User: The target is an XRE-family helix-turn-helix DNA-binding transcriptional regulator from Allisonella histaminiformans: MNAKELIGEMVNERMAKGWTQYRLAKKSGISREAIAKIERGNRTPNLTTFIVLMGAMGIEIELKKESEKK

The starting nanobody is: EVQLVESGGGQVETGGSLRLSCQASGSISSIRSIAWFRQRPGKEREFVATIQYEDDSTTYGSSVKGRFTISRDNAKSTVYLQMNSLKPEDTAVYYCYASLRFSSSWGQGTQVTVSS

A model of the two together, with the target as the first chain:
Amino acid sequence: MNAKELIGEMVNERMAKGWTQYRLAKKSGISREAIAKIERGNRTPNLTTFIVLMGAMGIEIELKKESEKK
Amino acid sequence: EVQLVESGGGQVETGGSLRLSCQASGSISSIRSIAWFRQRPGKEREFVATIQYEDDSTTYGSSVKGRFTISRDNAKSTVYLQMNSLKPEDTAVYYCYASLRFSSSWGQGTQVTVSS
């Protein structure tokens, strides 16, 4: 999964929760303008920003080794 | 984890109606919301509708508001998308998406084709 795909999943989760970009901004402390640019692909977030946005929606990020099963 | 299976897709004429179903199985008690997304030919996947399990509140994408209705039947662990007044622009693969507390899950998609 690449950065574009990860950002796409972030957008999908925000939309599925029924959240506006404004609500995500309030919950995360990241400006609405920055969120809009990230979601349009006009700006790549740094790792800290991405983790903060996902955490605001209750999403934990895990590292998975490629397993021999699933 | 949660598995999602979409059904109800098919071919219909402009102005017609279809009802899609999304049946959830597995750890269904952990579901917080179910949403529909669609991917039109050559386009990125886009939001269609969502329903929140807490209060059954709903939100729709601007292109489908007033024509599509999302609803759920708890007894059958199923979420529906009633699609009325269908247009050729509604032709897409429709995906069900579950938002859980700490994860999410996608269905495999069902094709909807609206002929003119």
């Amino acid at each position: 999964m690449n950065a574009k795909e990860l950002i796409g999943e972030m957008v999908n989760e925000r939309m599925a929760k029924g959240w506006t970009q404004y609500r995500l901004a309030k919950k995360s402390g990241i400006s609405r303008e920055a969120i809009a640019k990230i979601e349009r692909g006009n700006r790549t977030p740094n790792l800290t920003t991405f983790i903060v946005l996902m955490g605001a929606m209750g999403i934990e990020i895990e590292l998975k080794k490629e397993s021999e099963k699933k | 984890e949660v598995q999602l299976v979409e059904s109800g897709g098919g071919q219909v004429e402009t102005g017609g109606s279809l009802r899609l179903s999304c049946q959830a199985s597995g750890s269904i008690s952990s579901i917080r919301s179910i949403a529909w997304f669609r991917q039109r030919p050559g386009k990125e996947r886009e939001f269609v509708a969502t329903i929140q399990y807490e209060d059954d509140s709903t939100t729709y994408g601007s292109s489908v508001k007033g024509r599509f209705t999302i609803s759920r039947d708890n007894a059958k662990s199923t979420v529906y998308l009633q699609m009325n007044s269908l247009k050729p622009e509604d032709t897409a693969v429709y995906y069900c998406y579950a938002s859980l507390r700490f994860s999410s899950s996608w269905g495999q998609g069902t094709q909807v084709t609206v002929s003119s």

Where do they meet?

Advisor: Mainly along the target's helical stretch from N12 to K17, and at its loop residue E60. The binder's S33, A35, T50, Q52 and Y97 surround target A16, while its framework residues F37, F47 and W106 cover target N12 and M15. Numbering is sequential along each chain, without an antibody scheme. All structures and changes in binding here come from computation, not measurement.

User: What does S99Y+R101H do to the nanobody?

Advisor: Binder S99 hydrogen-bonds to target E13, and R101 grazes target G58. The candidate is predicted to bind far worse, with no reliable pose. Tyrosine may be too large for the serine's place, though either swap could be responsible. The starting design remains the parent, the best so far.

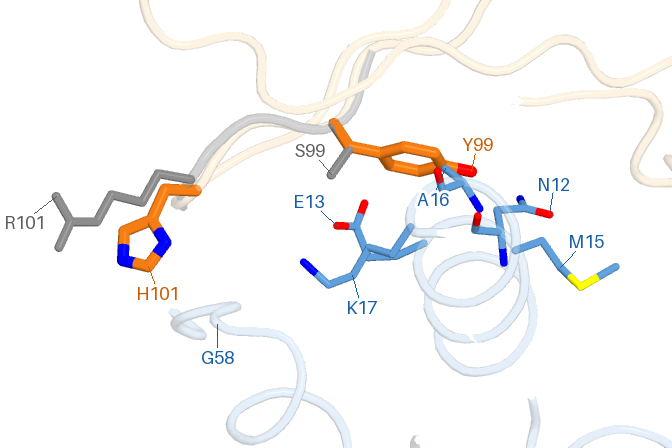
S99Y+R101H overlaid on the parent's pose, with old side chains gray, new ones orange, and target residues, including E13, A16 and G58, blue. The close-ups each come from a single predicted structure, whose polar contacts are dashed; the description keeps to bonds found in a majority of the models.

User: What about F102K?

Advisor: F102, in the binder's CDR3, rests against target E60. With lysine there, predicted binding is far better, and this becomes the parent. K102 keeps the packing and adds a salt bridge and a backbone-to-backbone hydrogen bond to E60, while binder W106 gains contact with target E9. A flexible, positive side chain probably suits the glutamate better than an uncharged ring does.

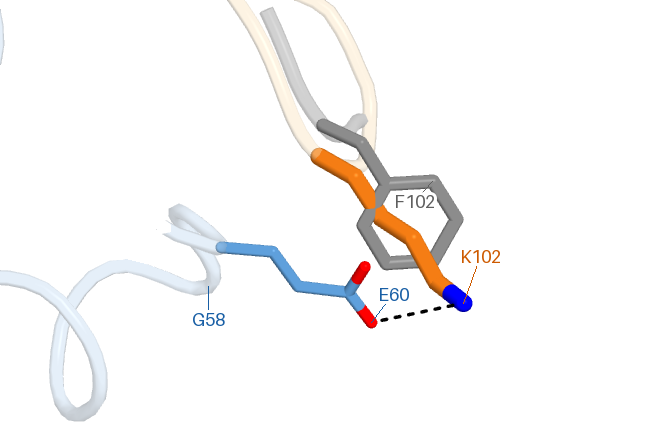
F102K beside target G58 and E60.

User: And Y97R+S103L?

Advisor: Both are in CDR3. Y97 lies across target N12, E13 and A16 and hydrogen-bonds to E13, whereas S103 only brushes target I59. This pair is predicted to bind much worse, and its placement is uncertain. Arginine could in principle pair with a glutamate, but it may be a poor substitute for a flat ring against the helix.

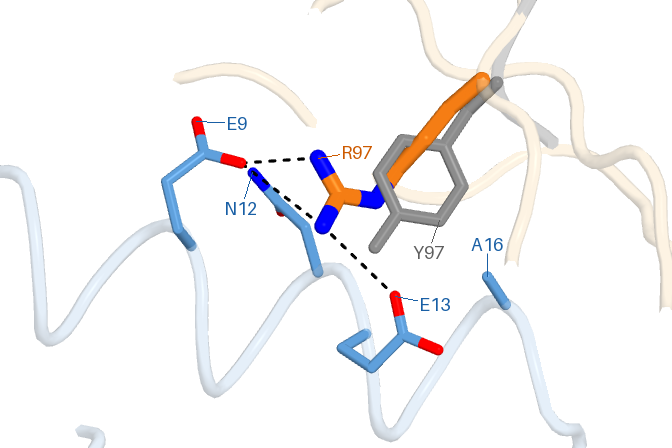
Y97R with target E9, N12, E13 and A16.

User: How does S33N+Y97A fare?

Advisor: S33, in CDR1, hydrogen-bonds to the backbone of target A16, and Y97 spans the helix beside it. Expected binding is far worse, and no dependable pose emerges. Alanine lacks both the ring and the hydroxyl of tyrosine, a plausible cause, although N33 may contribute.

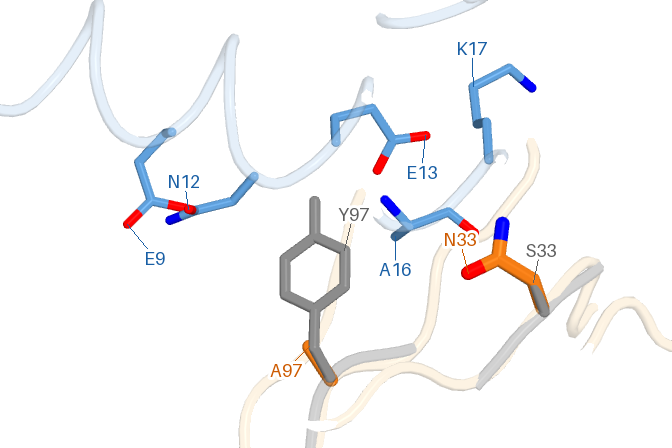
S33N+Y97A superimposed on the parent's pose, near target N12, E13 and A16.

User: What happens with S33A+S103N?

Advisor: The binder's S33 has that bond to target A16, and its S103 sits at the edge of target I59. This candidate is predicted to bind better, so both swaps carry forward. A33 loses the bond and only skims A16, and N103 remains marginal at I59. The contacts don't explain the gain, but the serine's bond appears dispensable.

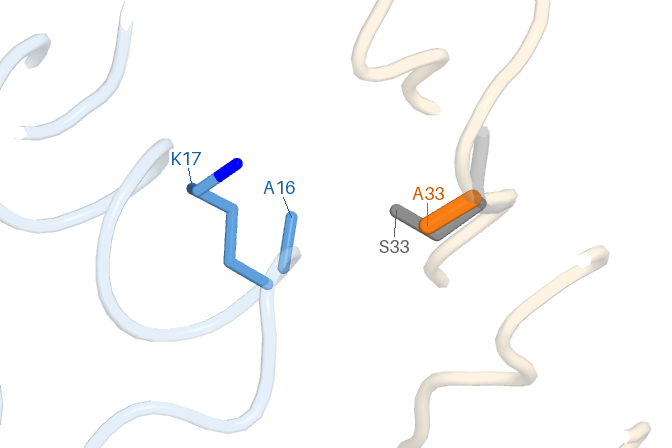
S33A next to target A16 and K17.

User: What does T59Q change?

Advisor: T59, in CDR2, makes faint contact with target G18. Predicted binding is about the same, so the parent keeps threonine. The longer glutamine does settle against G18 and hydrogen-bond to its backbone. Perhaps the cost of immobilizing a flexible side chain offsets that bond.

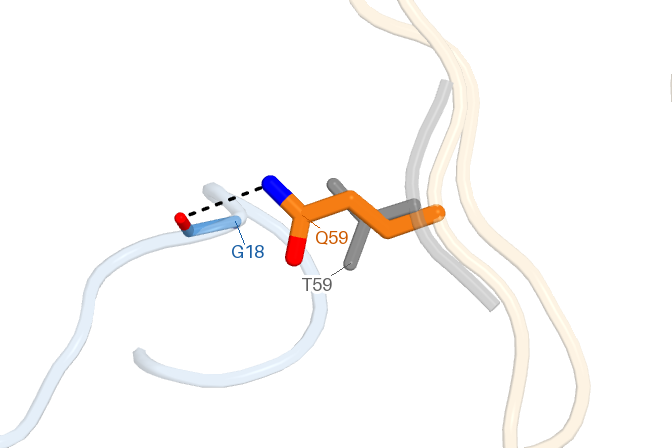
T59Q beside target G18.

User: How about A35D+S99Y?

Advisor: A35, in CDR1, sits against target A16, and binder S99 bonds to target E13. The result is much worse predicted binding, with no trustworthy pose. Aspartate would put a charge against a methyl group, and tyrosine may disrupt the bond to E13. Either could be costly.

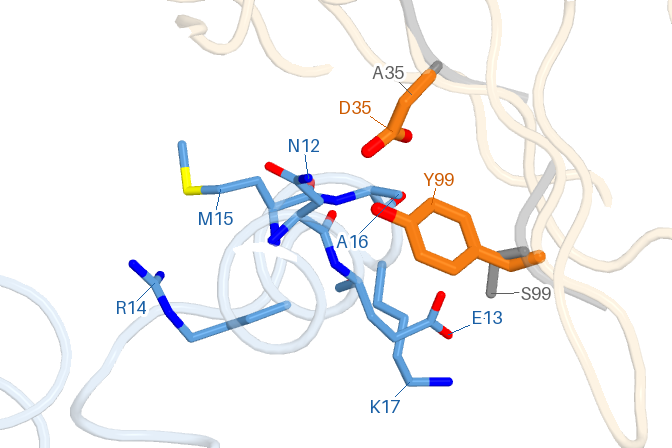
A35D+S99Y laid over the parent's pose, along target N12 through K17.

User: And Q52Y+Y53F+K102F?

Advisor: In CDR2, Q52 hydrogen-bonds to target A16's backbone and leans on target K17, while Y53 has no lasting contact. Binder K102 holds target E60. Together the swaps are predicted to bind far worse, leaving the new contacts unresolved. Undoing the favorable lysine probably hurts, which obscures what the other swaps do.

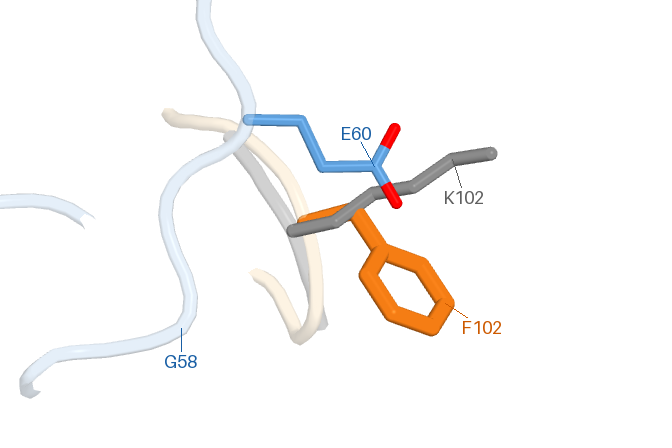
K102F on the parent's pose, with target G58 and E60.

User: What comes of A35L+T50A?

Advisor: Both binder residues touch target A16, and T50, in CDR2, also hydrogen-bonds to its backbone. Modelled binding is much worse, without a settled pose. Leucine may crowd A16 while alanine gives up the bond, so enlarging one side chain and shrinking another need not balance out.

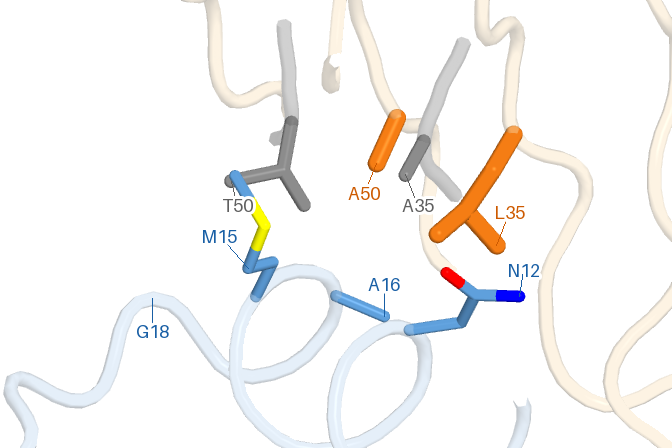
A35L+T50A with target N12, M15, A16 and G18.

User: What about Q52L+Y97Q?

Advisor: The binder's Q52 and Y97 hydrogen-bond to target A16 and E13, respectively, and both lie against the helix. The candidate is predicted to bind far worse and cannot be placed reliably. Leucine's side chain cannot hydrogen-bond, and glutamine lacks tyrosine's broad face, so both contacts may suffer.

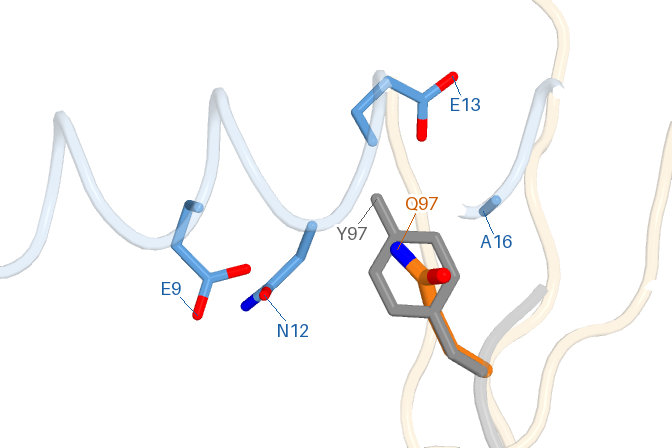
Y97Q overlaid on the parent's pose, facing target E9, N12, E13 and A16.

User: How does Q52M+K102F compare?

Advisor: Binder Q52 meets target A16 and K17, and binder K102 meets target E60. Binding is computed to be far worse than the parent's, with no clear pose. Methionine roughly matches glutamine's size without its amide, but losing the lysine could account for the drop by itself.

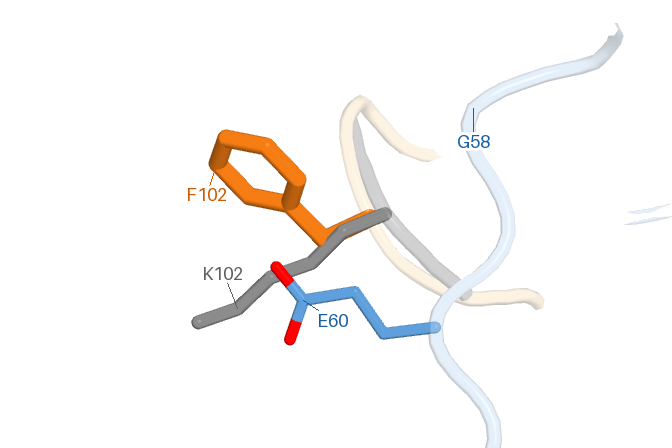
K102F superimposed on the parent's pose, near target G58 and E60.

User: And Q52R+K102F?

Advisor: The same contacts with target A16, K17 and E60 are involved. This too is predicted to bind much worse, and its geometry is uncertain. Arginine might be repelled by K17, although the accompanying return to phenylalanine prevents a separate verdict on it.

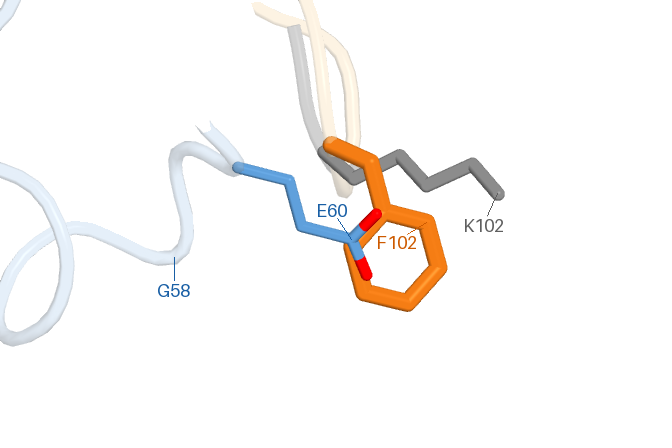
Target G58 and E60 with K102F, placed on the parent's pose.

User: What does Q52N+Y97S do?

Advisor: Binder Q52 reaches target A16's backbone, and binder Y97 covers target N12, E13 and A16. Predicted binding falls steeply, and no convincing pose remains. Asparagine keeps the amide but may be too short, while serine keeps a hydroxyl without the ring that positions it.

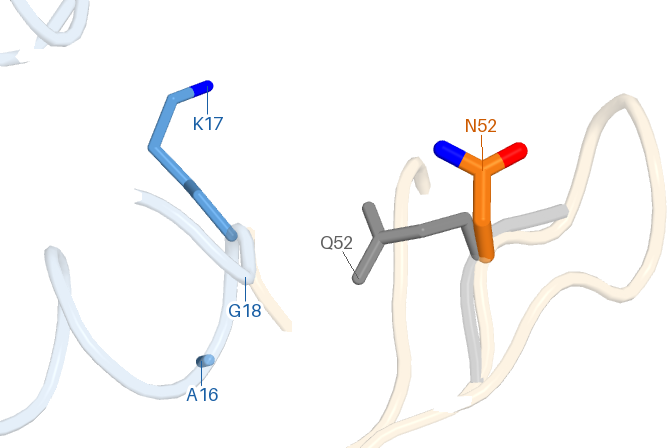
Q52N laid onto the parent's pose, beside target A16, K17 and G18.

User: What about Q52K+S99G?

Advisor: The parent's Q52 contacts target A16 and K17, and its S99 bonds to target E13. The pair is expected to bind far worse, with contacts too uncertain to describe. Lysine would bring like charges together near K17, and glycine removes a hydroxyl and may loosen CDR3.

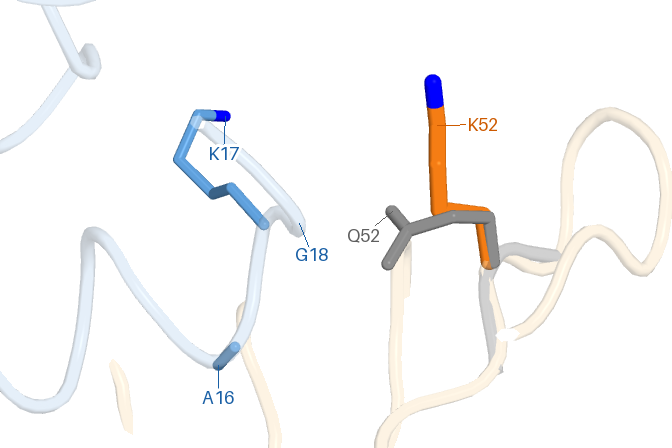
Q52K on the parent's pose, near target A16, K17 and G18.

User: How does A33Y fare?

Advisor: Binder A33 lightly touches target A16. This single swap is predicted to bind much worse, and it leaves no reliable pose. Since serine and alanine are both accommodated, the likeliest explanation is too little room for a ring.

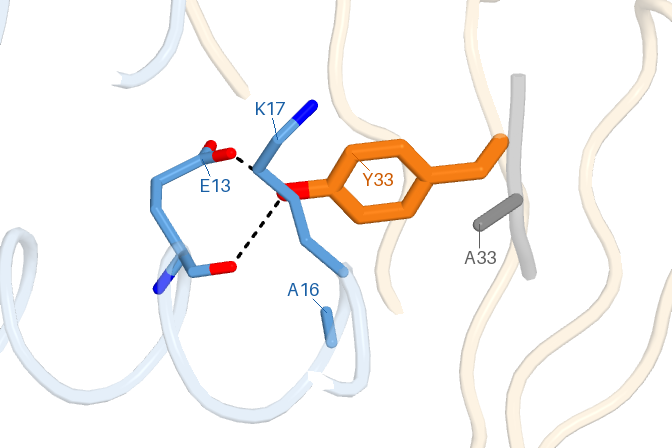
A33Y with target E13, A16 and K17.

User: And T50A+S99G?

Advisor: Binder T50 hydrogen-bonds to target A16's backbone, and binder S99 to target E13. The prediction is far worse binding, with the pose undetermined. Both hydroxyls disappear, suggesting that at least one matters, though glycine's flexibility could also play a part.

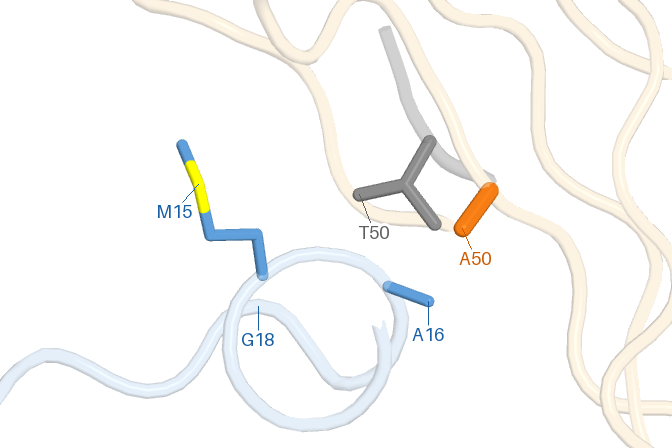
T50A beside target M15, A16 and G18.

User: What happens with Q52E+Y97I+S104K?

Advisor: The binder's Q52 and Y97 flank target A16, and S104, in CDR3, grazes target E13. This candidate is predicted to bind far worse and has no dependable placement. Charged glutamate cannot donate a hydrogen bond as glutamine can, and isoleucine cannot bond to E13. Any attraction between the new lysine and E13 apparently fails to compensate.

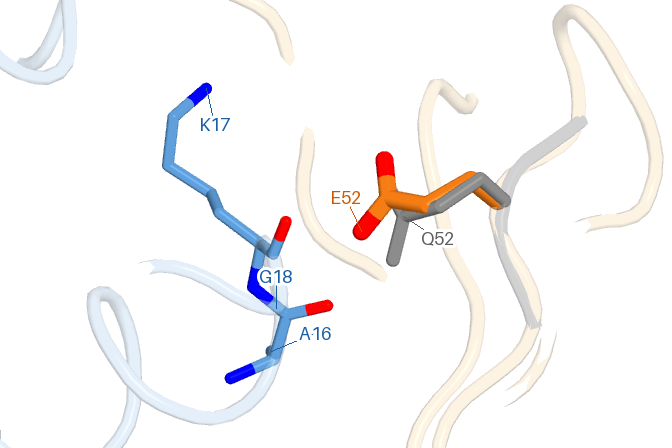
Q52E overlaid on the parent's pose, with target A16, K17 and G18.

User: What about Y53W+T59Q+S104T?

Advisor: Binder Y53 has no persistent contact, while T59 and S104 just reach target G18 and E13, respectively. The combination is predicted to bind better and becomes the parent. Q59 rests on G18 and bonds to its backbone, T104 brushes target E13 and I59, and W53 finds no steady partner. Because T59Q alone made little difference, the gain presumably involves the other swaps, but the contacts don't show how.

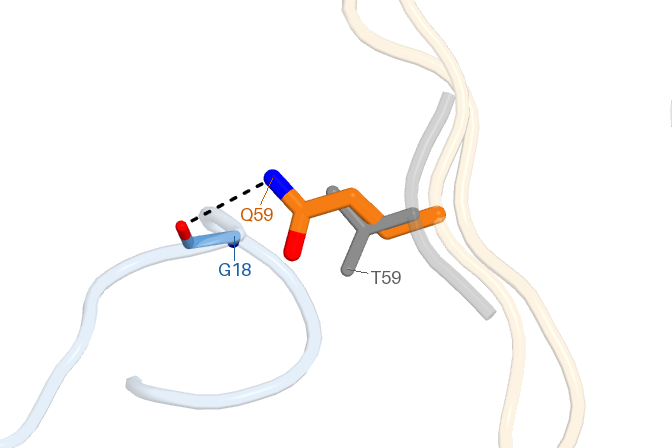
T59Q next to target G18.

User: Which design is best overall?

Advisor: The one carrying S33A+Y53W+T59Q+F102K+S103N+S104T, which has a confidently modelled interface and is predicted to bind far better than the start.

Its sequence is: EVQLVESGGGQVETGGSLRLSCQASGSISSIRAIAWFRQRPGKEREFVATIQWEDDSTQYGSSVKGRFTISRDNAKSTVYLQMNSLKPEDTAVYYCYASLRKNTSWGQGTQVTVSS

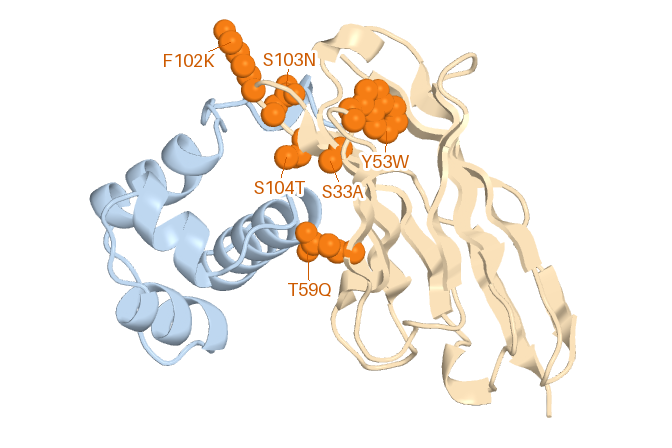
The whole final complex, with the target pale blue, the binder pale orange, and side chains that differ from the start as orange spheres.

User: What does this target want from a binder?

Advisor: The predictions favor a close fit around target A16, with small binder residues at 33 and 35 and hydrogen bonds from T50 and Q52 to the target's backbone. Along the helix, they favor the ring of binder Y97, with both Y97 and S99 bonding to target E13. Much of this rests on combined swaps, so individual contributions remain uncertain. The framework aromatics F37, F47 and W106 cover target E9, N12 and M15, though no candidate varies them.

The clearest single preference is lysine over phenylalanine at binder position 102, opposite target E60. Peripheral binder positions 53, 59, 103 and 104 accept some change, but an extra hydrogen bond there need not improve predicted binding. The predictions argue against a bulky ring at 33 and, less directly, against bulk or charge at 35 and replacing T50, Q52, Y97 or S99.